The surface our binder covers is a patchwork of strands, loops and a short stretch of helix, with aromatic and small nonpolar side chains scattered among charged ones. It belongs to a bacterial DUF669 domain-containing protein, and the binder is a minibinder of 75 residues. Every structure and outcome here comes from a model's prediction, and none from an experiment.

Here is the target: MPKLDFSHIDDVQDFSPLPDGKYLCRVAEVEETRTHNDDEMWKLRFQVAEGPYLGRYIFDNMVFSDAAVKRVKLICSRLGLDVTGELDLLPQMLKNRVTRLTVETEEYEDDEGRSKRRNVVPYAGYENAGKAEKAPENLKEPSAF

And here is the starting design: GEEVVVDDGRADVVIVRVTSPAFEAEVLIELTGDPPRVYPPEPVPGITLRRKSRNTFVFKDENGKVLYRLRIRRR

Computed backbone of the complex, before any changes:
Amino acid sequence: MPKLDFSHIDDVQDFSPLPDGKYLCRVAEVEETRTHNDDEMWKLRFQVAEGPYLGRYIFDNMVFSDAAVKRVKLICSRLGLDVTGELDLLPQMLKNRVTRLTVETEEYEDDEGRSKRRNVVPYAGYENAGKAEKAPENLKEPSAF
Amino acid sequence: GEEVVVDDGRADVVIVRVTSPAFEAEVLIELTGDPPRVYPPEPVPGITLRRKSRNTFVFKDENGKVLYRLRIRRR
Repeated sequence: MPKLDFSHIDDVQDFSPLPDGKYLCRVAEVEETRTHNDDEMWKLRFQVAEGPYLGRYIFDNMVFSDAAVKRVKLICSRLGLDVTGELDLLPQMLKNRVTRLTVETEEYEDDEGRSKRRNVVPYAGYENAGKAEKAPENLKEPSAF
Repeated sequence: GEEVVVDDGRADVVIVRVTSPAFEAEVLIELTGDPPRVYPPEPVPGITLRRKSRNTFVFKDENGKVLYRLRIRRR
């Protein structure tokens, strides 16, 4: 007869996709990896920065191949980087940058016939965050200025 | 429709140029994950791209008629 202590067991989290729409997001993580053809690839983890879905994650990739580099330029520009010339791009240059991210949902059937849903970011689903209102001076600043 | 054949494990990103009587589009396909990620192209008026299944996408007109079927076949 098992004795159960649930006090250290987390509740099941809701992993349903975000509703389709636009979300103000920041780049929370950039994971460097490689494709099968040994091109560099960065996995971007975005985090929703406001609203009822604050803290939810959205994922997208940048692939540094000839076929995909046009999208790399689009993403970097929409994250506020200067893309008019040469750029020695580093992952830390993206971290904490903000964009308004378009999120859609696609449905598909897996190999076992089960219906699956996931969020996707369209090719041009990045917008410069635009002119934001000034943040309050103490919004995120620590007392140790 | 069209079937794009890729050598699973050797391809990462391809561009497929869709040409049909009703429209033309360029589709970026990222094969680095499962299922493949297909990025909707620049907008073509009256045409939408939707995933139909794990490896199949359809272009539809405003009335939902399928104009083109894109299949990604892996080995």

At the outset, the binder's loop around Asp12 lies against target Thr35 and Asn37. Its third and fourth strands face a region that includes target Asn61, Val63, Arg71 and Tyr123, while binder Pro35 and Arg51 reach toward target Tyr108. Each variant is built on the current lead, the best design so far, and compared with it.

We begin with p.Pro35Val, p.Arg37His and p.Arg51Ile together, and the modelled interface deteriorates. In the lead, Pro35 rests on target Tyr108 and Arg118, while Arg37 and Arg51 form salt bridges with target Asp60 and Glu106. The variant has no reliable placement on the target. Giving up both positive charges may hurt, but we cannot separate the mutations.

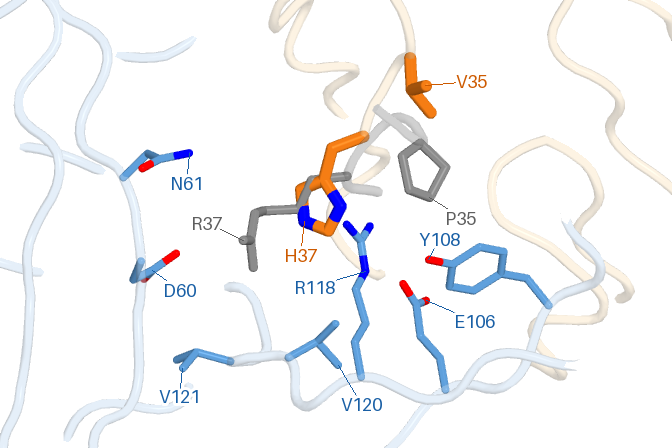
The mutations p.Arg37His and p.Pro35Val are overlaid on the earlier pose near target Asp60, Tyr108 and Arg118, with old side chains gray, new ones orange and target residues blue. Each close-up shows one of several predicted models, with close polar atoms joined by dashes; some don't hold up in repeat predictions, and the text doesn't count them.

Combine p.Asp12Leu, p.Glu30His and p.Arg37Leu, and the modelled interface deteriorates. The original side chains hydrogen-bond to target Thr35 and Asn61 and pair with Asp60, respectively. Leucine can do none of this, and histidine differs from glutamate in reach and charge. The model cannot settle on a pose, and the blame could lie with any of them.

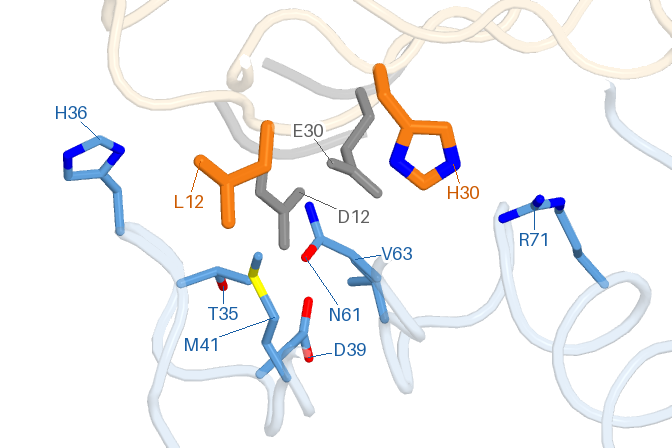
Here p.Asp12Leu and p.Glu30His are laid onto the earlier pose, near target Thr35, Asp39, Asn61 and Val63.

With p.Leu28Glu alone, the modelled interface deteriorates. Leu28, on the third strand, lies against target Tyr123, whereas the glutamate variant has no dependable pose. A carboxylate is probably a poor partner for that ring, even with target Arg71 nearby.

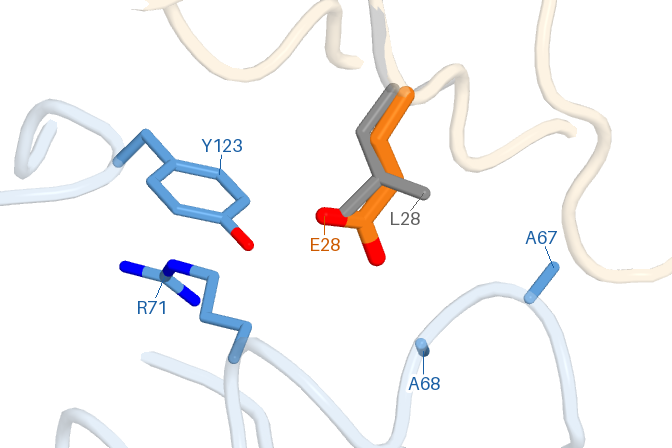
Overlaid on the earlier pose, p.Leu28Glu appears beside target Arg71 and Tyr123.

At the same position, p.Leu28Tyr improves the modelled interface. Tyrosine keeps leucine's contact with target Tyr123 and extends to Ala68 and Arg71 in the helix. Its broad ring seems able to span these residues, and aromatic faces often sit well against arginine. Elsewhere, binder Ala11 gains a backbone hydrogen bond to target Asn37. This becomes the current lead.

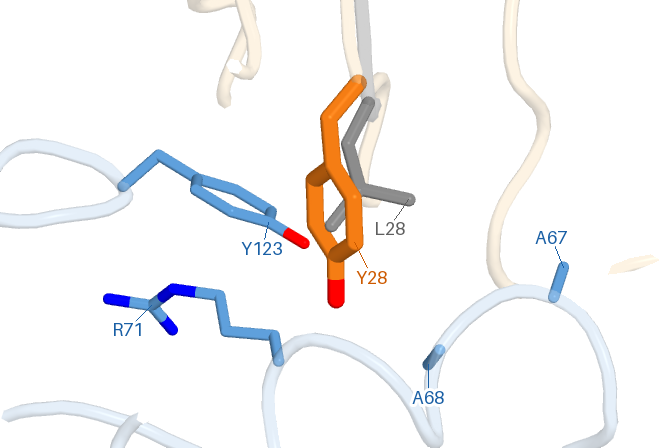
The mutation p.Leu28Tyr is shown among target Ala67, Ala68, Arg71 and Tyr123.

Next comes p.Tyr28Ala, and the modelled interface deteriorates. A methyl group can hardly cover target Ala68, Arg71 and Tyr123 as the ring does, which may be why no trustworthy pose emerges.

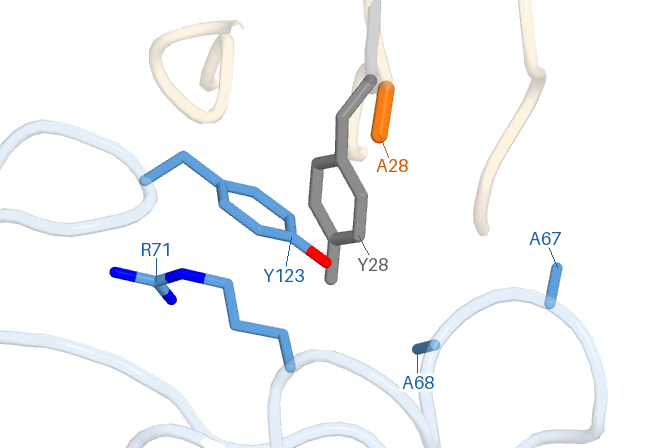
Target Ala68, Arg71 and Tyr123 surround p.Tyr28Ala, laid onto the earlier pose.

Under p.Tyr28Asp, p.Glu30Asp and p.Asp34Asn, the modelled interface deteriorates sharply. A short acid replaces the ring, and the side chain that hydrogen-bonds to target Asn61 is shortened; Asp34 only grazes target Arg118 in the lead. The pose becomes uncertain. Losing the ring is a plausible cause, though the other mutations may contribute.

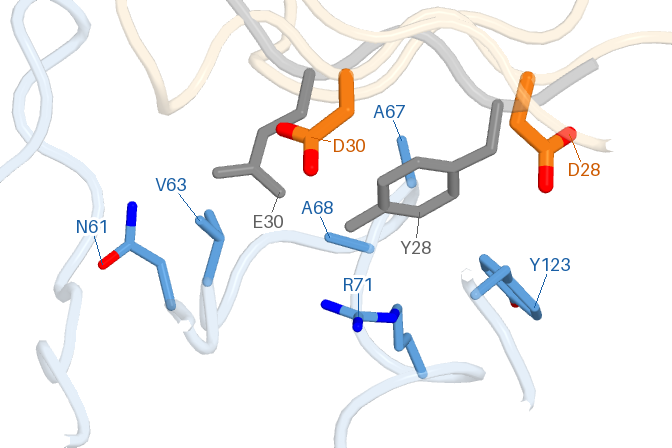
We see p.Tyr28Asp and p.Glu30Asp with target Asn61, Val63, Arg71 and Tyr123.

Now take p.Pro35Arg: the modelled interface improves. In this binder loop, proline lies against target Tyr108. Arginine keeps that contact, adds packing against Arg118 and forms a salt bridge with Glu106. Its reach and charge apparently outweigh the cost of approaching another arginine, and we carry it forward.

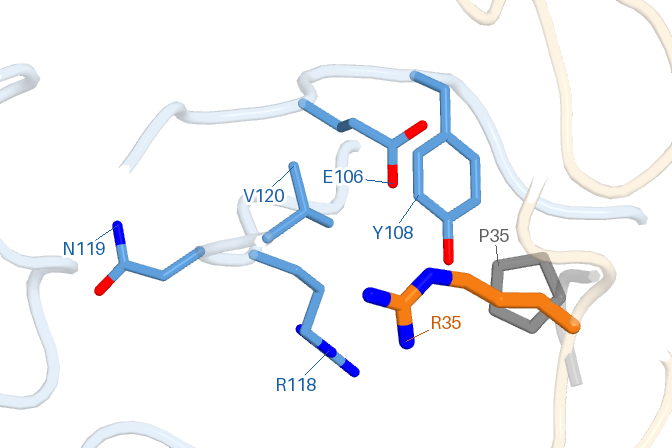
The mutation p.Pro35Arg is drawn with target Glu106, Tyr108 and Arg118.

Pairing p.Leu31Phe with p.Thr32Val makes the modelled interface deteriorate steeply. Leu31 has no consistent contact with the target, while Thr32 touches target Met41 and hydrogen-bonds to Asn61. Valine lacks threonine's hydroxyl, and phenylalanine might disturb the loop. With no credible pose, we cannot tell which matters.

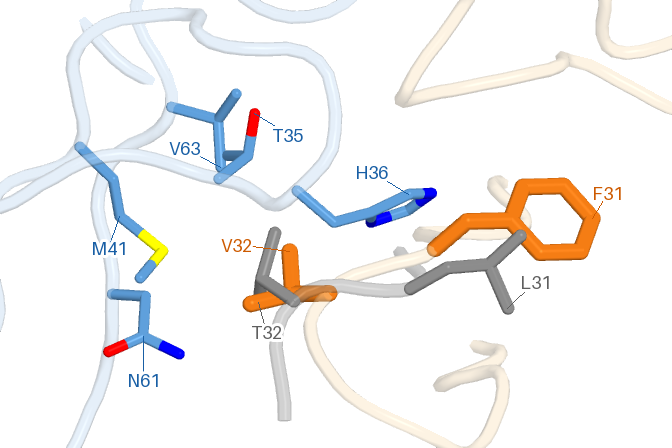
Here are p.Thr32Val and p.Leu31Phe near target Thr35, Met41 and Asn61.

For p.Tyr28Val with p.Thr32Lys, the modelled interface deteriorates greatly. The binder adopts a different pose. Where tyrosine lay against target Ala68, Arg71 and Tyr123, valine merely brushes Val63, Ser65, Ala67 and Ala68. Residue 32 leaves target Met41 and Asn61 for Arg118, making a backbone hydrogen bond and packing there. These new contacts seem a poor exchange for the old.

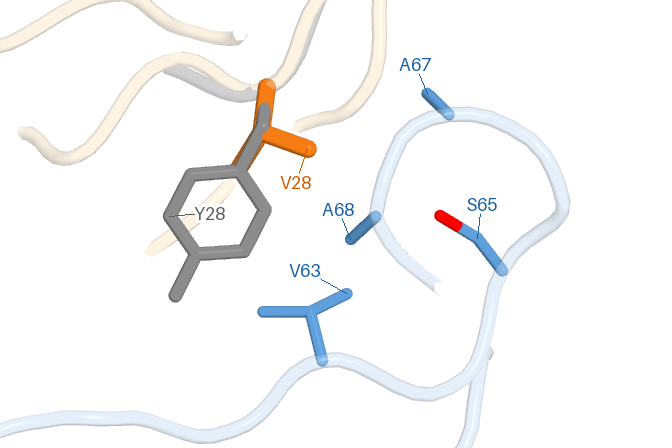
With the old binder laid onto the new pose, p.Tyr28Val is shown beside target Val63, Ser65, Ala67 and Ala68.

The single mutation p.Tyr28Met causes a large deterioration in the modelled interface. Methionine is long and nonpolar, yet the contacts with target Ala68, Arg71 and Tyr123 give way to an unresolved pose. Shape therefore seems to count along with hydrophobicity: a flexible chain does not reproduce a flat ring.

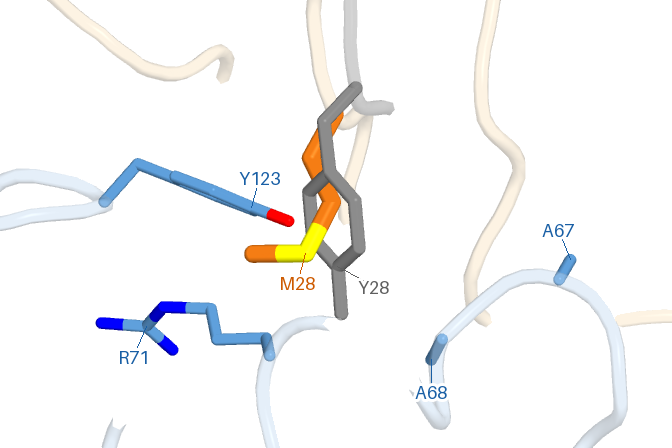
The mutation p.Tyr28Met appears with target Ala68, Arg71 and Tyr123.

With p.Arg10Met, p.Ala11Ile and p.Tyr28Val, the modelled interface deteriorates severely. In the lead, Arg10 skims target Asn37 and Ala11 makes a backbone hydrogen bond to it. The variant alters this loop while removing the ring at 28, and cannot be placed with confidence. It tells us little about the loop alone.

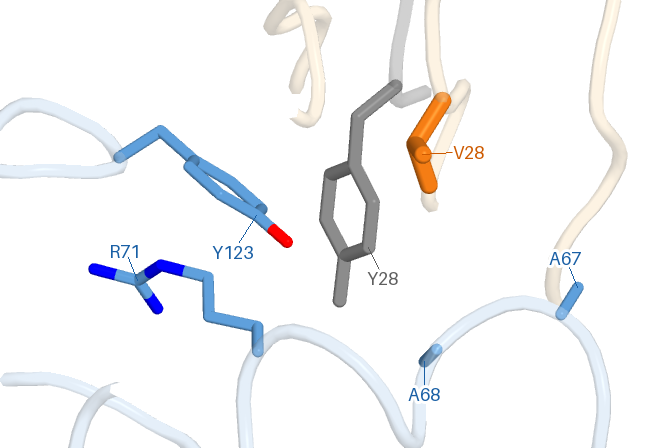
This view shows p.Tyr28Val near target Ala68, Arg71 and Tyr123.

Introducing p.Arg35Gln and p.Pro40Gly, we see the modelled interface deteriorate. Neutral glutamine still rests on target Tyr108, but loses the Glu106 salt bridge and the packing against Arg118. Glycine, like proline, hardly touches target Tyr123, though it may loosen the strand. Binder Glu30 also loses its hydrogen bond to target Asn61, and binder Arg37 and Arg51 now sit near the like-charged target Arg118. Either mutation could be responsible.

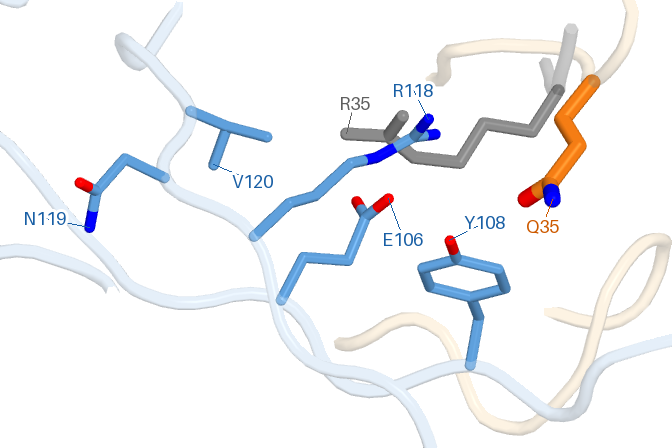
Target Glu106, Tyr108 and Arg118 are drawn around p.Arg35Gln.

On its own, p.Thr32Leu makes the modelled interface deteriorate markedly. Leucine keeps the contact with target Met41 and adds Thr35 and Val63, but cannot form threonine's hydrogen bond to Asn61. Hydrogen bonds from binder Glu30 to target Asn61, and from the backbone of binder Asp8 to target Asn37, also disappear. The extra bulk may push neighbouring groups out of position, so touching more is no guarantee of fitting better.

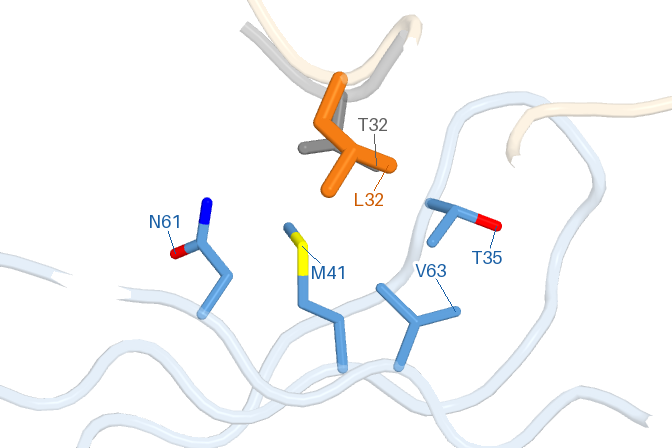
The mutation p.Thr32Leu is shown among target Thr35, Met41, Asn61 and Val63.

The combination of p.Asp8Glu, p.Gly9Leu and p.Arg35Lys brings a steep deterioration of the modelled interface. In the lead, Asp8 makes that backbone bond to target Asn37, Gly9 grazes the same residue, and Arg35 engages Glu106, Tyr108 and Arg118. No firm pose remains. Lysine keeps the charge without arginine's flat end, while replacing glycine may strain the loop, so we cannot single out lysine.

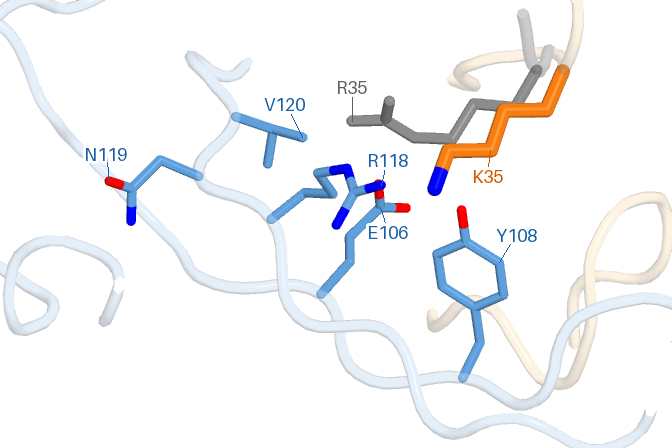
Laid onto the earlier pose, p.Arg35Lys appears near target Glu106, Tyr108 and Arg118.

With p.Tyr39Phe and p.Pro41Met, the modelled interface improves. Tyr39, on the fourth strand, hydrogen-bonds to target Arg71 and lies against it and Tyr123. Phenylalanine, lacking the hydroxyl, instead settles along target Val120, Val121, Pro122 and Tyr123, a largely nonpolar stretch that should suit it. Methionine retains proline's contact with Tyr123. The gain comes despite losing the hydrogen bond from binder Thr32 to target Asn61 and the salt bridge from binder Arg35 to target Glu106. Credit belongs to the pair, and both enter the current lead.

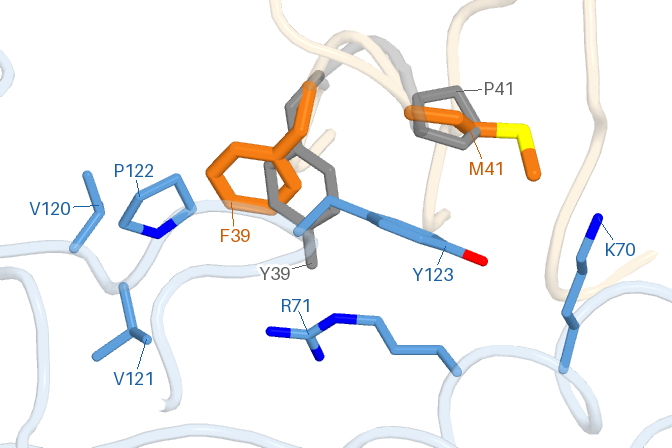
Here p.Tyr39Phe and p.Pro41Met are shown with target Arg71, Val120, Val121, Pro122 and Tyr123.

The charge reversal p.Arg37Asp leaves the modelled interface essentially unchanged. Arginine pairs with target Asp60 but sits near the positive Arg71; aspartate gives up both relationships and lies near the negative Glu106. Attraction and repulsion may roughly cancel here, which cautions against blaming position 37 for the earlier combined results. The lead keeps arginine.

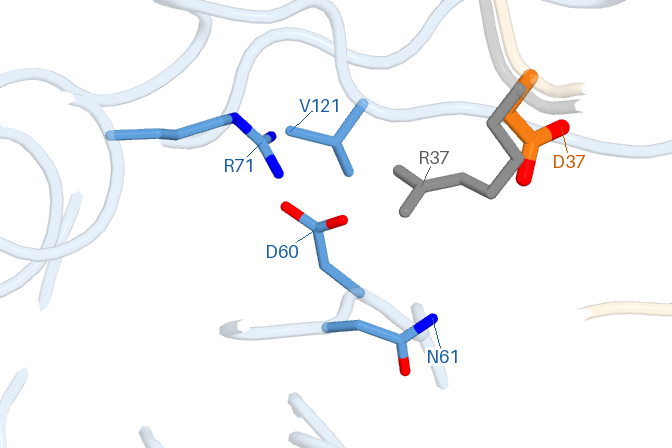
The mutation p.Arg37Asp is drawn near target Asp60, Asn61 and Arg71.

Taken together, p.Val4Leu, p.Ala25Val and p.Lys52Val improve the modelled interface. Strand positions 4 and 25 have no lasting target contact before or after. Lys52 grazes target Tyr108, and valine grazes both Tyr108 and Glu109. Binder Arg10 also gains a backbone hydrogen bond to target Asn37. These contacts explain little; valine's preference for strands might steady the binder itself. All three mutations are carried forward.

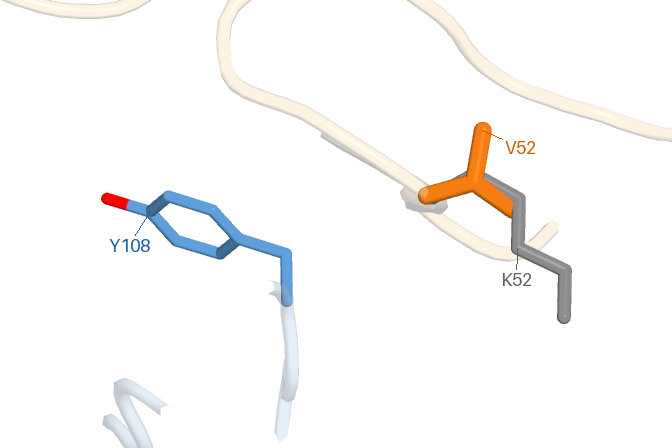
We see p.Lys52Val beside target Tyr108.

With p.Thr32Val, now by itself, the modelled interface holds about level. Threonine touches target Met41; valine also touches Thr35 and Val63, and binder Glu30 gains packing against target Asn61. Valine is close to threonine in size, and this lead already lacks the hydrogen bond from Thr32, so there may be little to lose. Because the background has changed, this does not prove that p.Leu31Phe caused the earlier drop. Threonine stays.

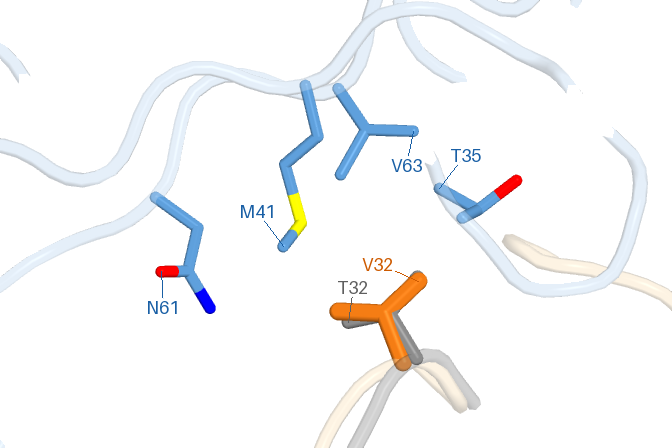
Target Thr35, Met41, Asn61 and Val63 surround p.Thr32Val.

For p.Ala11Val with p.Ser53Ala, the modelled interface barely changes. Ala11 skims target His36 and Asn37, and valine only Asn37. Residue 53 brushes target Tyr108 and Glu109 either way. Both positions seem peripheral enough to tolerate these small changes, and neither mutation is kept.

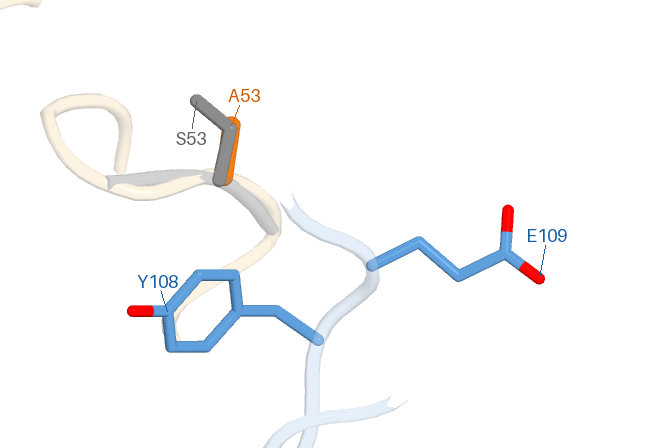
The mutation p.Ser53Ala appears near target Tyr108 and Glu109.

The best design, then, carries p.Val4Leu, p.Ala25Val, p.Leu28Tyr, p.Pro35Arg, p.Tyr39Phe, p.Pro41Met and p.Lys52Val. Its modelled interface is far better than the starting one and is predicted with confidence.

Its sequence is: GEELVVDDGRADVVIVRVTSPAFEVEVYIELTGDRPRVFPMEPVPGITLRRVSRNTFVFKDENGKVLYRLRIRRR

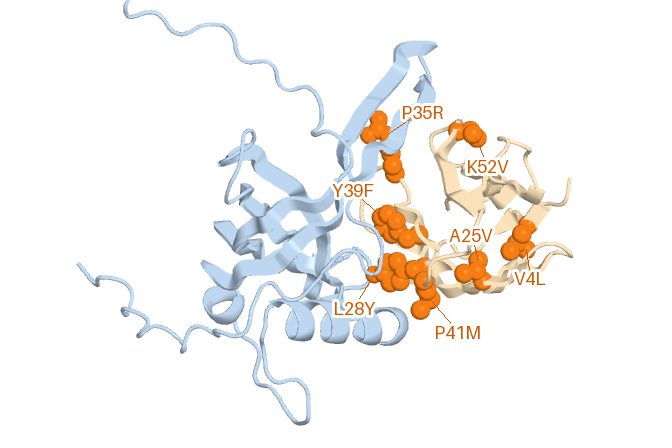
The whole final complex shows the target in pale blue and the binder in pale orange, with side chains that differ from the start as orange spheres.

So what does this target want? The predictions favor a binder that gathers rings and nonpolar groups around target Tyr123. The clearest case is tyrosine at binder position 28, spanning target Ala68, Arg71 and Tyr123. Phe39 and Met41, supported as a pair, extend that cover along target Val120 to Tyr123. At binder position 35, the predictions favor arginine against target Tyr108 and Arg118, although its salt bridge does not persist in the final design.

Around these, the favored design retains polar contacts from binder Asp12 and the Arg10 backbone to the target's Thr35 to Asn37 segment, from binder Glu30 to target Asn61, and from binder Arg51 to target Glu106. Binder Val13 packs against target Val63, Ala67 and Ala68. None of these positions is tested alone, and the salt bridge from binder Arg37 appears dispensable. Position 32 suits a compact side chain such as threonine or, in the final background, valine. What the predictions steer us away from is extra bulk at 32, and a small, acidic or flexible replacement for the ring at 28.